The target was a DUF4288 domain-containing protein from Flavihumibacter: MNWYIAKIIYEIICGDGSHSPQFDEQLRLLQATDAAEAFDQANEIGLTESLRFQNDRQQLVEWKFIGVPELHLLETNAHGAELFSRIREVDNASHYREIILGRAKNLQQNKTTCQEYHFLT

The starting binder was a nanobody (VHH): QVQLQESGGGLVQAGGSLRLSCAASGGTISKYIMGWFRQAPGKEREFVAASTRLSGKTYYADSVRGRFTISRDNAKNTVYLEMNSLKPEDTAVYYCAALDSYPGVLQAPESYDFWGQGTQVTVSS

Predicted starting complex, target first:
Amino acid sequence: MNWYIAKIIYEIICGDGSHSPQFDEQLRLLQATDAAEAFDQANEIGLTESLRFQNDRQQLVEWKFIGVPELHLLETNAHGAELFSRIREVDNASHYREIILGRAKNLQQNKTTCQEYHFLT
Amino acid sequence: QVQLQESGGGLVQAGGSLRLSCAASGGTISKYIMGWFRQAPGKEREFVAASTRLSGKTYYADSVRGRFTISRDNAKNTVYLEMNSLKPEDTAVYYCAALDSYPGVLQAPESYDFWGQGTQVTVSS
């Protein structure tokens, strides 16, 4: 049995969908014998944990499962272990550093950033 | 492409039981999440139950939980819906459906790719 981290994506749709697009990106910890099994488990979790309900205004709200875009094998859980690594090329280094430092400052103040992986796309 | 055919509907008195069958051809049910939906006159098609393909877990609408049971027989390529303690509110056309692809919502009819023709269930008071 191995441990994996899967990224599971939902689109949040309210009413007729004429609001700003919203996506919920989740990381899920999975145990499986191999990557193929982990991927299948992540997809089943994504679909079965999708939501459909009415809010206080009688509008239909959905967490629509989109897919599993990332799956990572965890080879160790030791303190300081590298779980995932990604090299990025950016157009403007100073701008990128400002975004990163801004996010770091938000964490220092116990604030959640309002951005997901937007700068990574 | 899988084709689905429901059977087992009919007229039953309140408190009675029925078992619906959904026979599949042109594909195997082991490939799909299988679901049951129902539609009463003048209402939208609503989720009843689903059975996952990997874990075999089952999911139910609140209105039927504890009374209905979805099951599979992979050898017969057939999905069942056992309906007990039937109420007049359960009167509807019942549809079998198969879900193959993403994106989707388990309880949303529009997420299902293949549908049967439906079988009528009528529960008299």
């Amino acid at each position: 049995m191995n441990w994996y981290i899967a990224k599971i994506i939902y689109e949040i749709i309210c009413g007729d969908g004429s609001h700003s697009p919203q996506f919920d990106e989740q990381l899920r910890l999975l145990q499986a014998t191999d990557a193929a099994e982990a991927f299948d488990q992540a997809n089943e979790i994504g679909l079965t944990e999708s939501l459909r309900f009415q809010n206080d205004r009688q509008q239909l709200v959905e967490w629509k499962f989109i897919g599993v875009p990332e799956l990572h094998l965890l080879e160790t859980n030791a303190h300081g272990a590298e779980l995932f690594s990604r090299i990025r090329e950016v157009d403007n280094a100073s701008h990128y550093r400002e975004i990163i430092l801004g996010r770091a400052k938000n964490l220092q103040q116990n604030k959640t950033t309002c951005q997901e992986y937007h700068f990574l796309t | 492409q899988v084709q689905l055919q429901e059977s087992g509907g009919g007229l039953v008195q309140a408190g009675g039981s029925l078992r619906l069958s959904c026979a599949a051809s042109g594909g195997t049910i082991s490939k799909y999440i299988m679901g049951w939906f129902r539609q009463a006159p003048g209402k939208e098609r609503e989720f009843v139950a689903a059975s996952t393909r990997l874990s075999g877990k089952t999911y139910y609408a609140d209105s039927v939980r504890g009374r209905f049971t979805i099951s599979r027989d992979n050898a017969k390529n057939t999905v069942y819906l056992e309906m007990n303690s039937l109420k007049p509110e359960d009167t509807a056309v019942y549809y079998c459906a198969a879900l193959d692809s993403y994106p989707g919502v388990l309880q949303a009819p529009e997420s299902y790719d293949f549908w049967g023709q439906g079988t009528q269930v009528t529960v008299s008071s």

The site comprised a target helix bearing Asp40, Asn43, Glu44, Leu47 and Thr48, a loop at Ser50, and strands carrying Arg52 and Glu62 through Ile66. The nanobody began with CDR1 and CDR2 against the helix and CDR3 reaching from helix to strands. Numbering is sequential along each chain and follows no antibody scheme. All structures and effects on binding came from a computational model, and none was measured. Each variant was built on and compared with the best design so far, called the reference.

Arg53Asn+Tyr59Arg+Pro103Val was predicted to stabilize the complex and became the reference. In CDR2, position 53 gave up its salt bridge to target Asp40, while position 59 traded packing against target Thr48 for a hydrogen bond to that residue's backbone. In CDR3, the proline had rested on target Lys64 and Ile66, whereas the valine only grazed Leu47, Phe65 and Ile66. Binder Thr52 gained a hydrogen bond to target Glu44, and binder Tyr102 exchanged its contact with target Phe65 for one with Glu44. The new hydrogen bonds may have outweighed the losses, but no single swap could be credited.

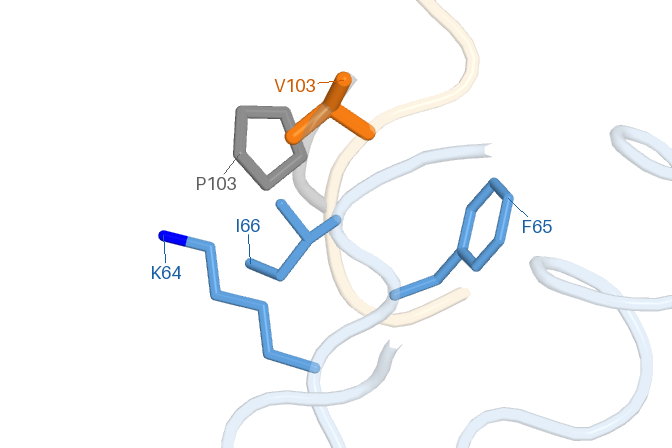
Pro103Val, with the old side chain in gray, the new one in orange, and target Lys64, Phe65 and Ile66 in blue. Each close-up shows one of several predicted models, with close polar atoms joined by dashes; the text goes by what most predictions agree on, which may be fewer bonds.

Leu54Lys left the predicted stability essentially unchanged and was not kept. Like the leucine, this CDR2 lysine lay against target Asp40 and Glu44 and made a backbone hydrogen bond to Glu44. It added a salt bridge to Asp40, and binder Arg59 and Leu106 picked up contacts too. Exposed ion pairs often barely repay the cost of shedding water, which may have applied here.

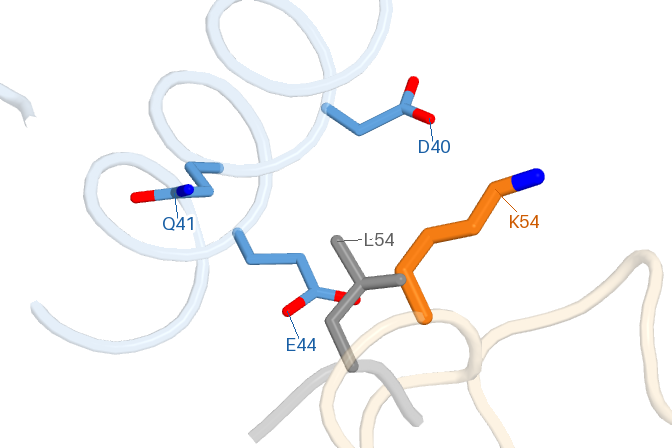
Leu54Lys beside target Asp40, Gln41 and Glu44.

Gly104Val was predicted to destabilize the complex severely. The CDR3 glycine had formed a backbone-to-backbone hydrogen bond with target Phe65, and with valine the nanobody could not be placed reliably. So close an approach of main chains probably left no room for a branched side chain.

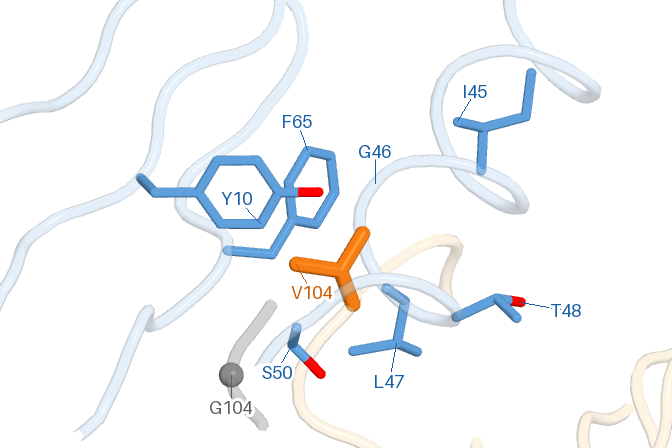
Gly104Val laid onto the reference pose, among target residues including Leu47, Ser50 and Phe65.

With Leu99Lys, the prediction was a more stable complex, and this variant became the reference. The CDR3 lysine leaned on target Leu47 as the leucine had. Elsewhere, binder Lys57 met target Glu44, binder Arg59 bonded to the backbone of target Ser50, and binder Gln107 reached target Arg52, while binder Leu54 lost its backbone hydrogen bond. Lysine's methylenes can preserve nonpolar packing, and its charge may have suited the acidic helix, although it formed no salt bridge.

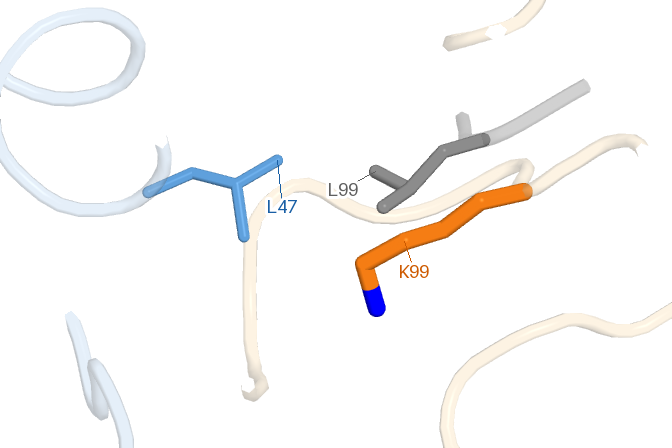
Leu99Lys next to target Leu47.

Lys99Glu was predicted to be strongly destabilizing. Where the lysine had touched target Leu47, glutamate left no dependable binding arrangement to inspect. The order of lysine over leucine over glutamate suggested an electrostatic preference, plausibly set by the acidic residues of the target helix.

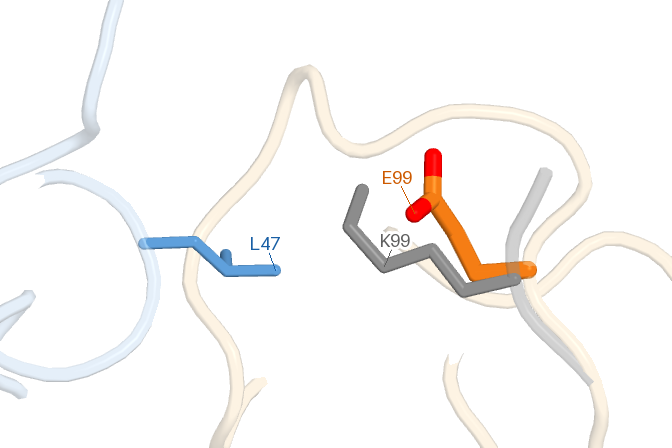
Lys99Glu superimposed on the reference pose, with target Leu47.

Val105Tyr greatly destabilized the modelled complex. The CDR3 valine had sat against target Glu62 and Lys64. Tyrosine kept both, extended to target Ser50 and Arg52, and hydrogen-bonded to Glu62. Binder Leu54 also gained contacts, but binder Lys57, Arg59 and Val103 let go of target Glu44, Ser50 and Ile66, respectively. Accommodating the ring may have shifted the nanobody at the expense of the wider interface.

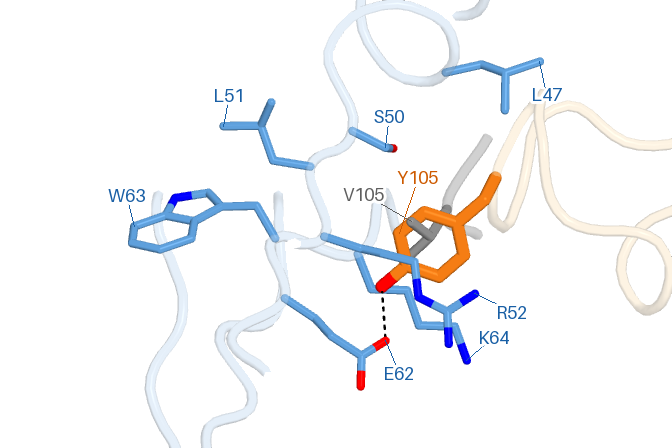
Val105Tyr with target residues including Ser50, Arg52, Glu62 and Lys64.

Val105Thr made no appreciable difference to predicted stability, so valine stayed. Threonine remained against target Glu62 and hydrogen-bonded to it, but no longer rested on target Lys64. Because threonine has nearly the shape of valine, size seemed to matter more here than polarity.

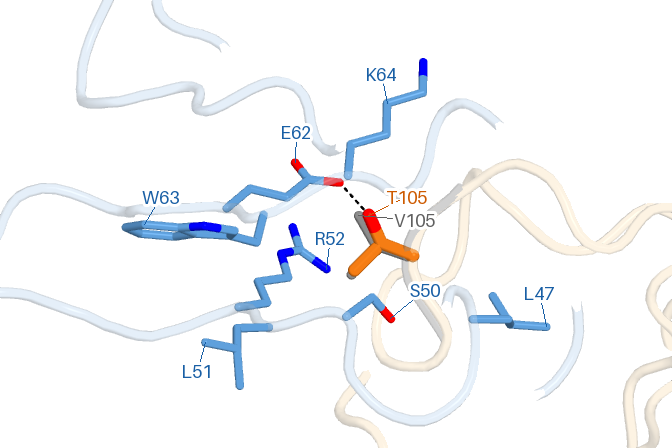
Val105Thr near target Glu62, Trp63 and Lys64.

Tyr102Leu+Val105Ile+Ala108Ser was predicted to destabilize the complex markedly. Binder Tyr102 had covered target Asn43, Glu44 and Leu47, whereas leucine reached only Asn43. Isoleucine added target Ser50 to the valine's contacts, and serine only brushed target Arg52, on which the alanine had rested. Lost packing was a plausible cause, but the effects of these CDR3 swaps were entangled.

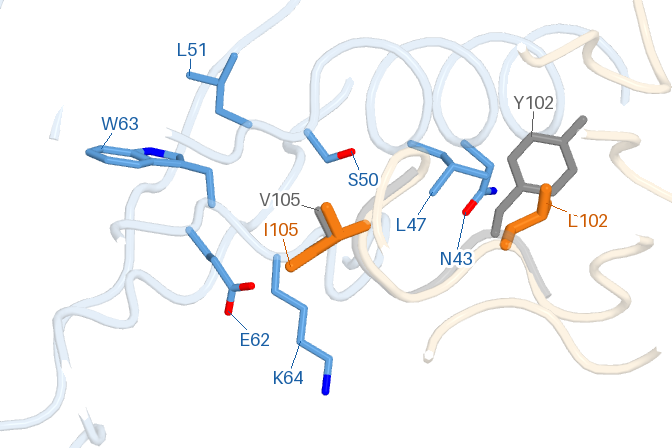
Val105Ile and Tyr102Leu with target residues including Asn43, Leu47, Glu62 and Lys64.

Tyr102Leu alone destabilized the predicted complex, though less than the triple swap had. Again the leucine held target Asn43 and lost Glu44 and Leu47, suggesting that the broad aromatic ring was useful for spanning the helix. The gap between the two variants implied that Val105Ile, Ala108Ser or both had added to the damage.

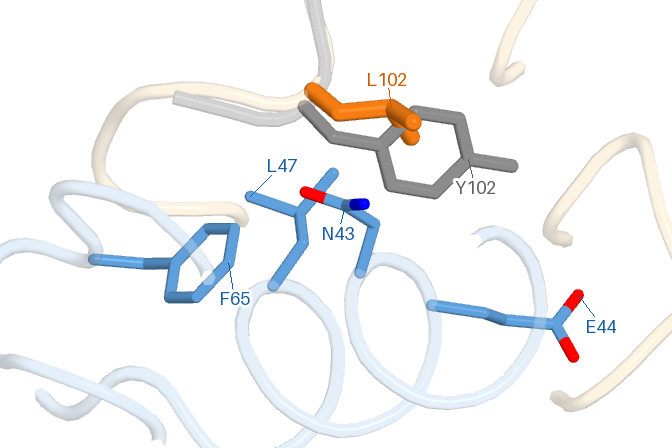
Tyr102Leu beside target Asn43, Glu44, Leu47 and Phe65.

For Val103Phe+Leu106Trp+Gln107Tyr, the model predicted a large destabilization. In the reference, Val103 lay on target Ile66, Leu106 touched target Leu47 and made a backbone hydrogen bond to target Ser50, and Gln107 lay along target Arg52. The variant had no trustworthy placement. Three aromatic side chains may have overcrowded CDR3, though any one could have been responsible.

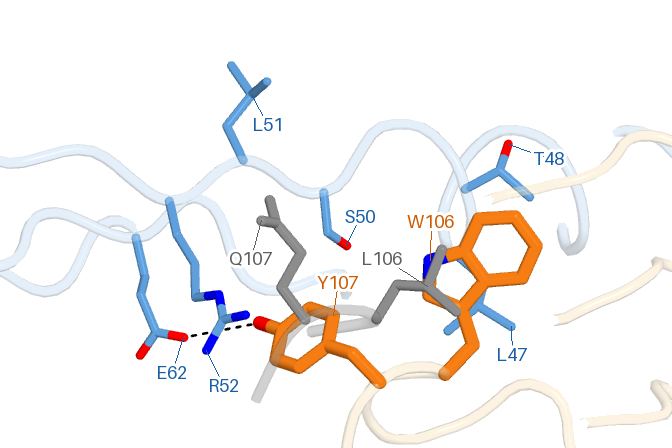
Gln107Tyr and Leu106Trp with target residues including Leu47, Ser50 and Arg52.

Arg59His+Gly104Tyr+Glu110Trp was also expected to destabilize the complex severely. The original residues had supplied hydrogen bonds to the backbone of target Thr48, Ser50 and Phe65, plus a salt bridge from binder Glu110 to target Arg52. No convincing complex emerged. Given Gly104Val, losing the glycine might have sufficed, so little could be concluded about the other swaps.

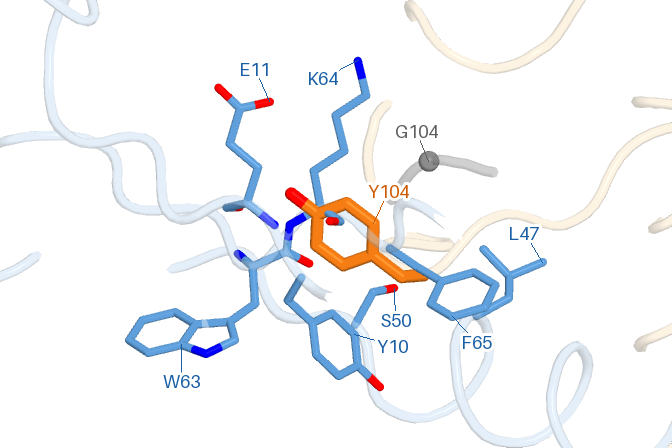
Gly104Tyr laid onto the reference pose, near target Trp63, Lys64 and Phe65.

Glu110Gln was predicted to be roughly neutral and was not carried forward. The salt bridge from CDR3 to target Arg52 dwindled to a glancing contact, but the swap also removed a negative charge close to target Glu62. Lost attraction and relieved repulsion may have cancelled.

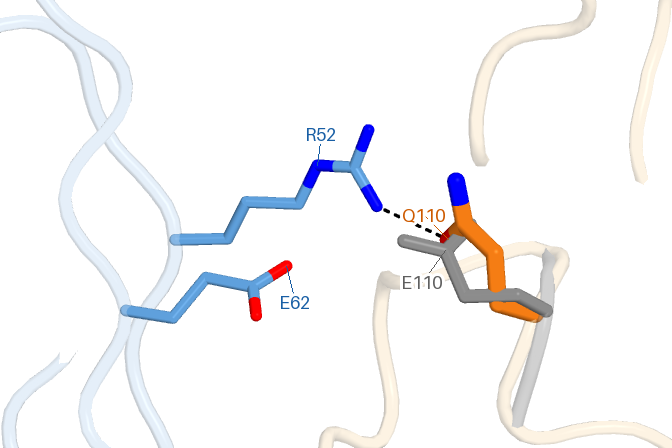
Glu110Gln with target Arg52 and Glu62.

Tyr102Leu+Val103Thr+Gly104Gln sharply destabilized the computed complex. This stretch of CDR3 had linked the target's helix to its strand residues Phe65 and Ile66, and once it was altered the binding geometry was uncertain. The variant combined a swap already unfavorable alone with a side chain at position 104, leaving the contribution of Val103Thr unknown.

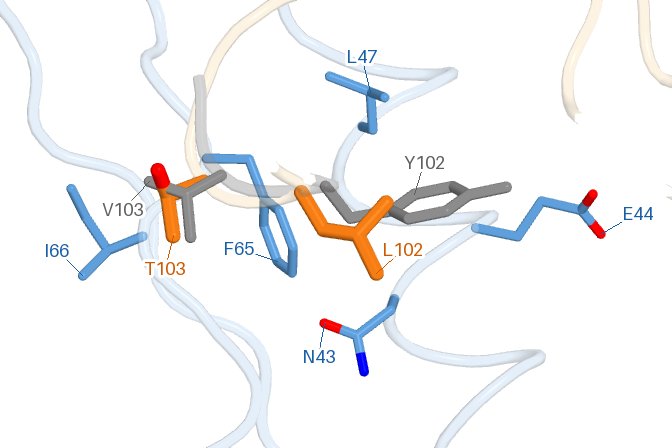
Tyr102Leu and Val103Thr overlaid on the reference pose, with target Asn43, Glu44, Leu47, Phe65 and Ile66.

Predicted stability held about level with Arg59Lys+Gln107Ile+Pro109Gln, and the reference stood. Lysine only skimmed target Thr48 and Ser50, without the arginine's hydrogen bonds. Isoleucine took over the packing against target Arg52, while position 109 lost its faint contact there, as did binder Ala108 its firmer one. Binder Glu110 was no longer close to target Glu62. Either the changes offset one another, or the arginine's bonds mattered less than their appearance suggested.

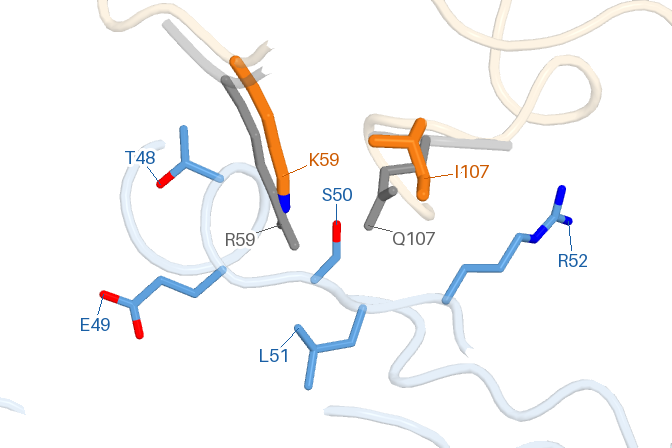
Arg59Lys and Gln107Ile along target Thr48 through Arg52.

Ile33Ser+Thr52Ala+Gly104Arg was predicted to destabilize the complex heavily. CDR1 Ile33 had rested on target Leu47, binder Thr52 had hydrogen-bonded to target Glu44, and the glycine had paired with target Phe65. The model could not position this variant with confidence. Position 104 was again the likely culprit, although trimming the other two side chains may have contributed.

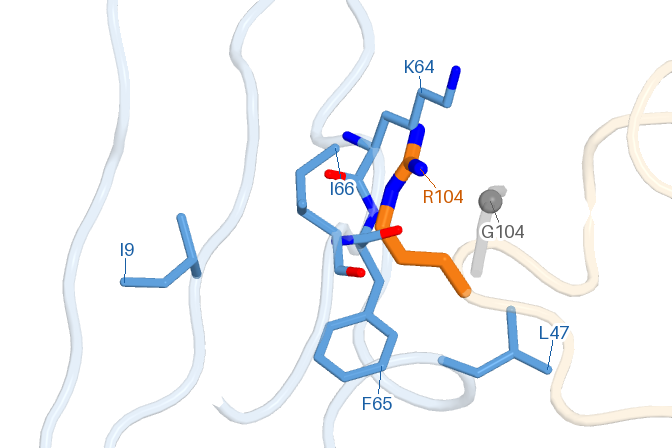
Gly104Arg placed on the reference pose, near target Leu47, Lys64, Phe65 and Ile66.

Ser55Thr+Tyr102Val+Ala108Glu brought a large predicted destabilization. Binder Ser55 had hydrogen-bonded to target Glu44 through both backbone and side chain, Tyr102 had spanned the helix, and Ala108 had touched target Arg52. No reliable structure showed what replaced these contacts. Losing the ring fitted the earlier Tyr102Leu result, but the other swaps could not be cleared.

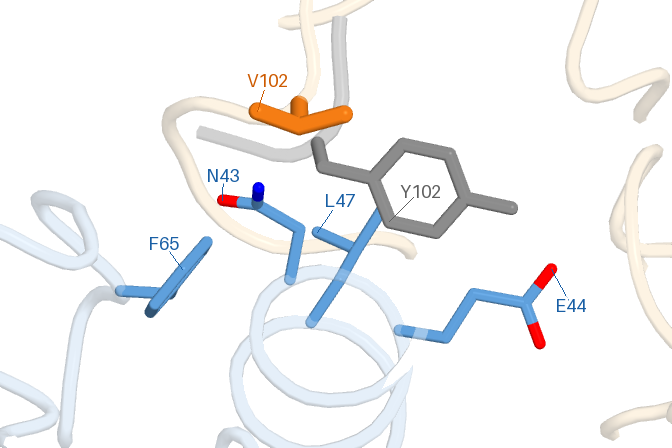
Tyr102Val with target Asn43, Glu44, Leu47 and Phe65.

Thr52Asn was predicted to destabilize the complex. The CDR2 asparagine still lay against target Glu44 but hydrogen-bonded to target Thr48 instead. Binder Lys57 also lost Glu44, and binder Gln107 and Ala108 left target Arg52, although binder Tyr102 regained target Phe65. The threonine hydroxyl seemed better placed to engage the carboxylate than the longer amide.

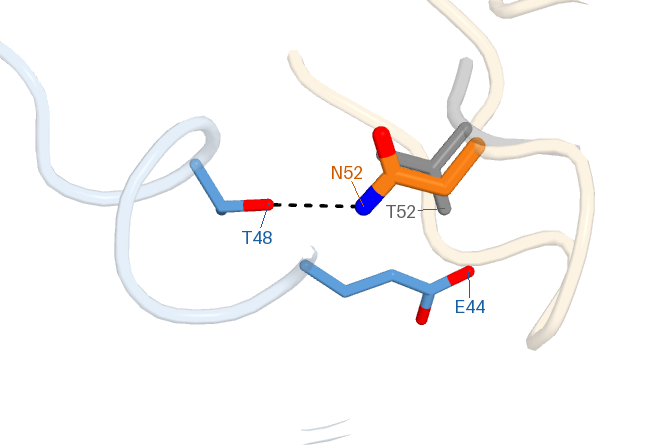
Thr52Asn beside target Glu44 and Thr48.

The best design overall carried Arg53Asn+Tyr59Arg+Leu99Lys+Pro103Val. It was predicted to form a far more stable complex than the starting nanobody, with moderate confidence in the modelled interface.

Its sequence was: QVQLQESGGGLVQAGGSLRLSCAASGGTISKYIMGWFRQAPGKEREFVAASTNLSGKTRYADSVRGRFTISRDNAKNTVYLEMNSLKPEDTAVYYCAAKDSYVGVLQAPESYDFWGQGTQVTVSS

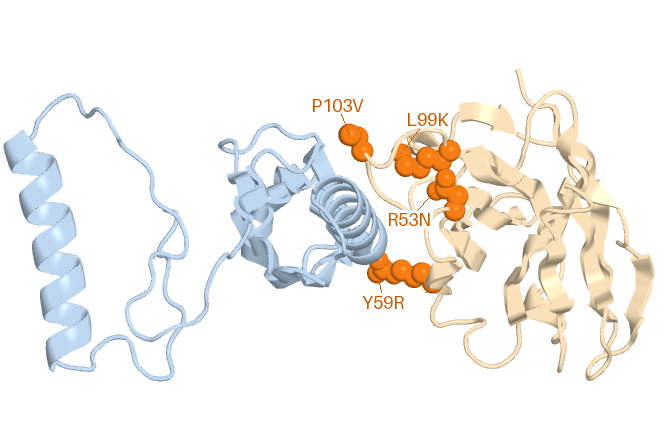
The final complex, with the target in pale blue, the binder in pale orange, and side chains that differ from the start as orange spheres.

Taken together, the predictions favored a binder whose CDR3 ran close to the target strand, with Gly104 paired to the backbone of target Phe65. Around that glycine they preferred tyrosine at 102 across the helix, a compact valine or threonine at 105, and lysine at 99 beside target Leu47, which binder Ile33 and Leu106 also covered. In CDR2, the favored design held target Glu44 with the small hydroxyl residues Thr52 and Ser55, though only Thr52 was tested alone. Binder Asn53, Arg59 and Val103 were supported only as a group, and adding a salt bridge at 54 or removing one at 110 changed little. The predictions argued against a side chain at 104, an acid at 99, a smaller aliphatic residue at 102, asparagine at 52, and aromatic bulk at 105 or at 103, 106 and 107 together.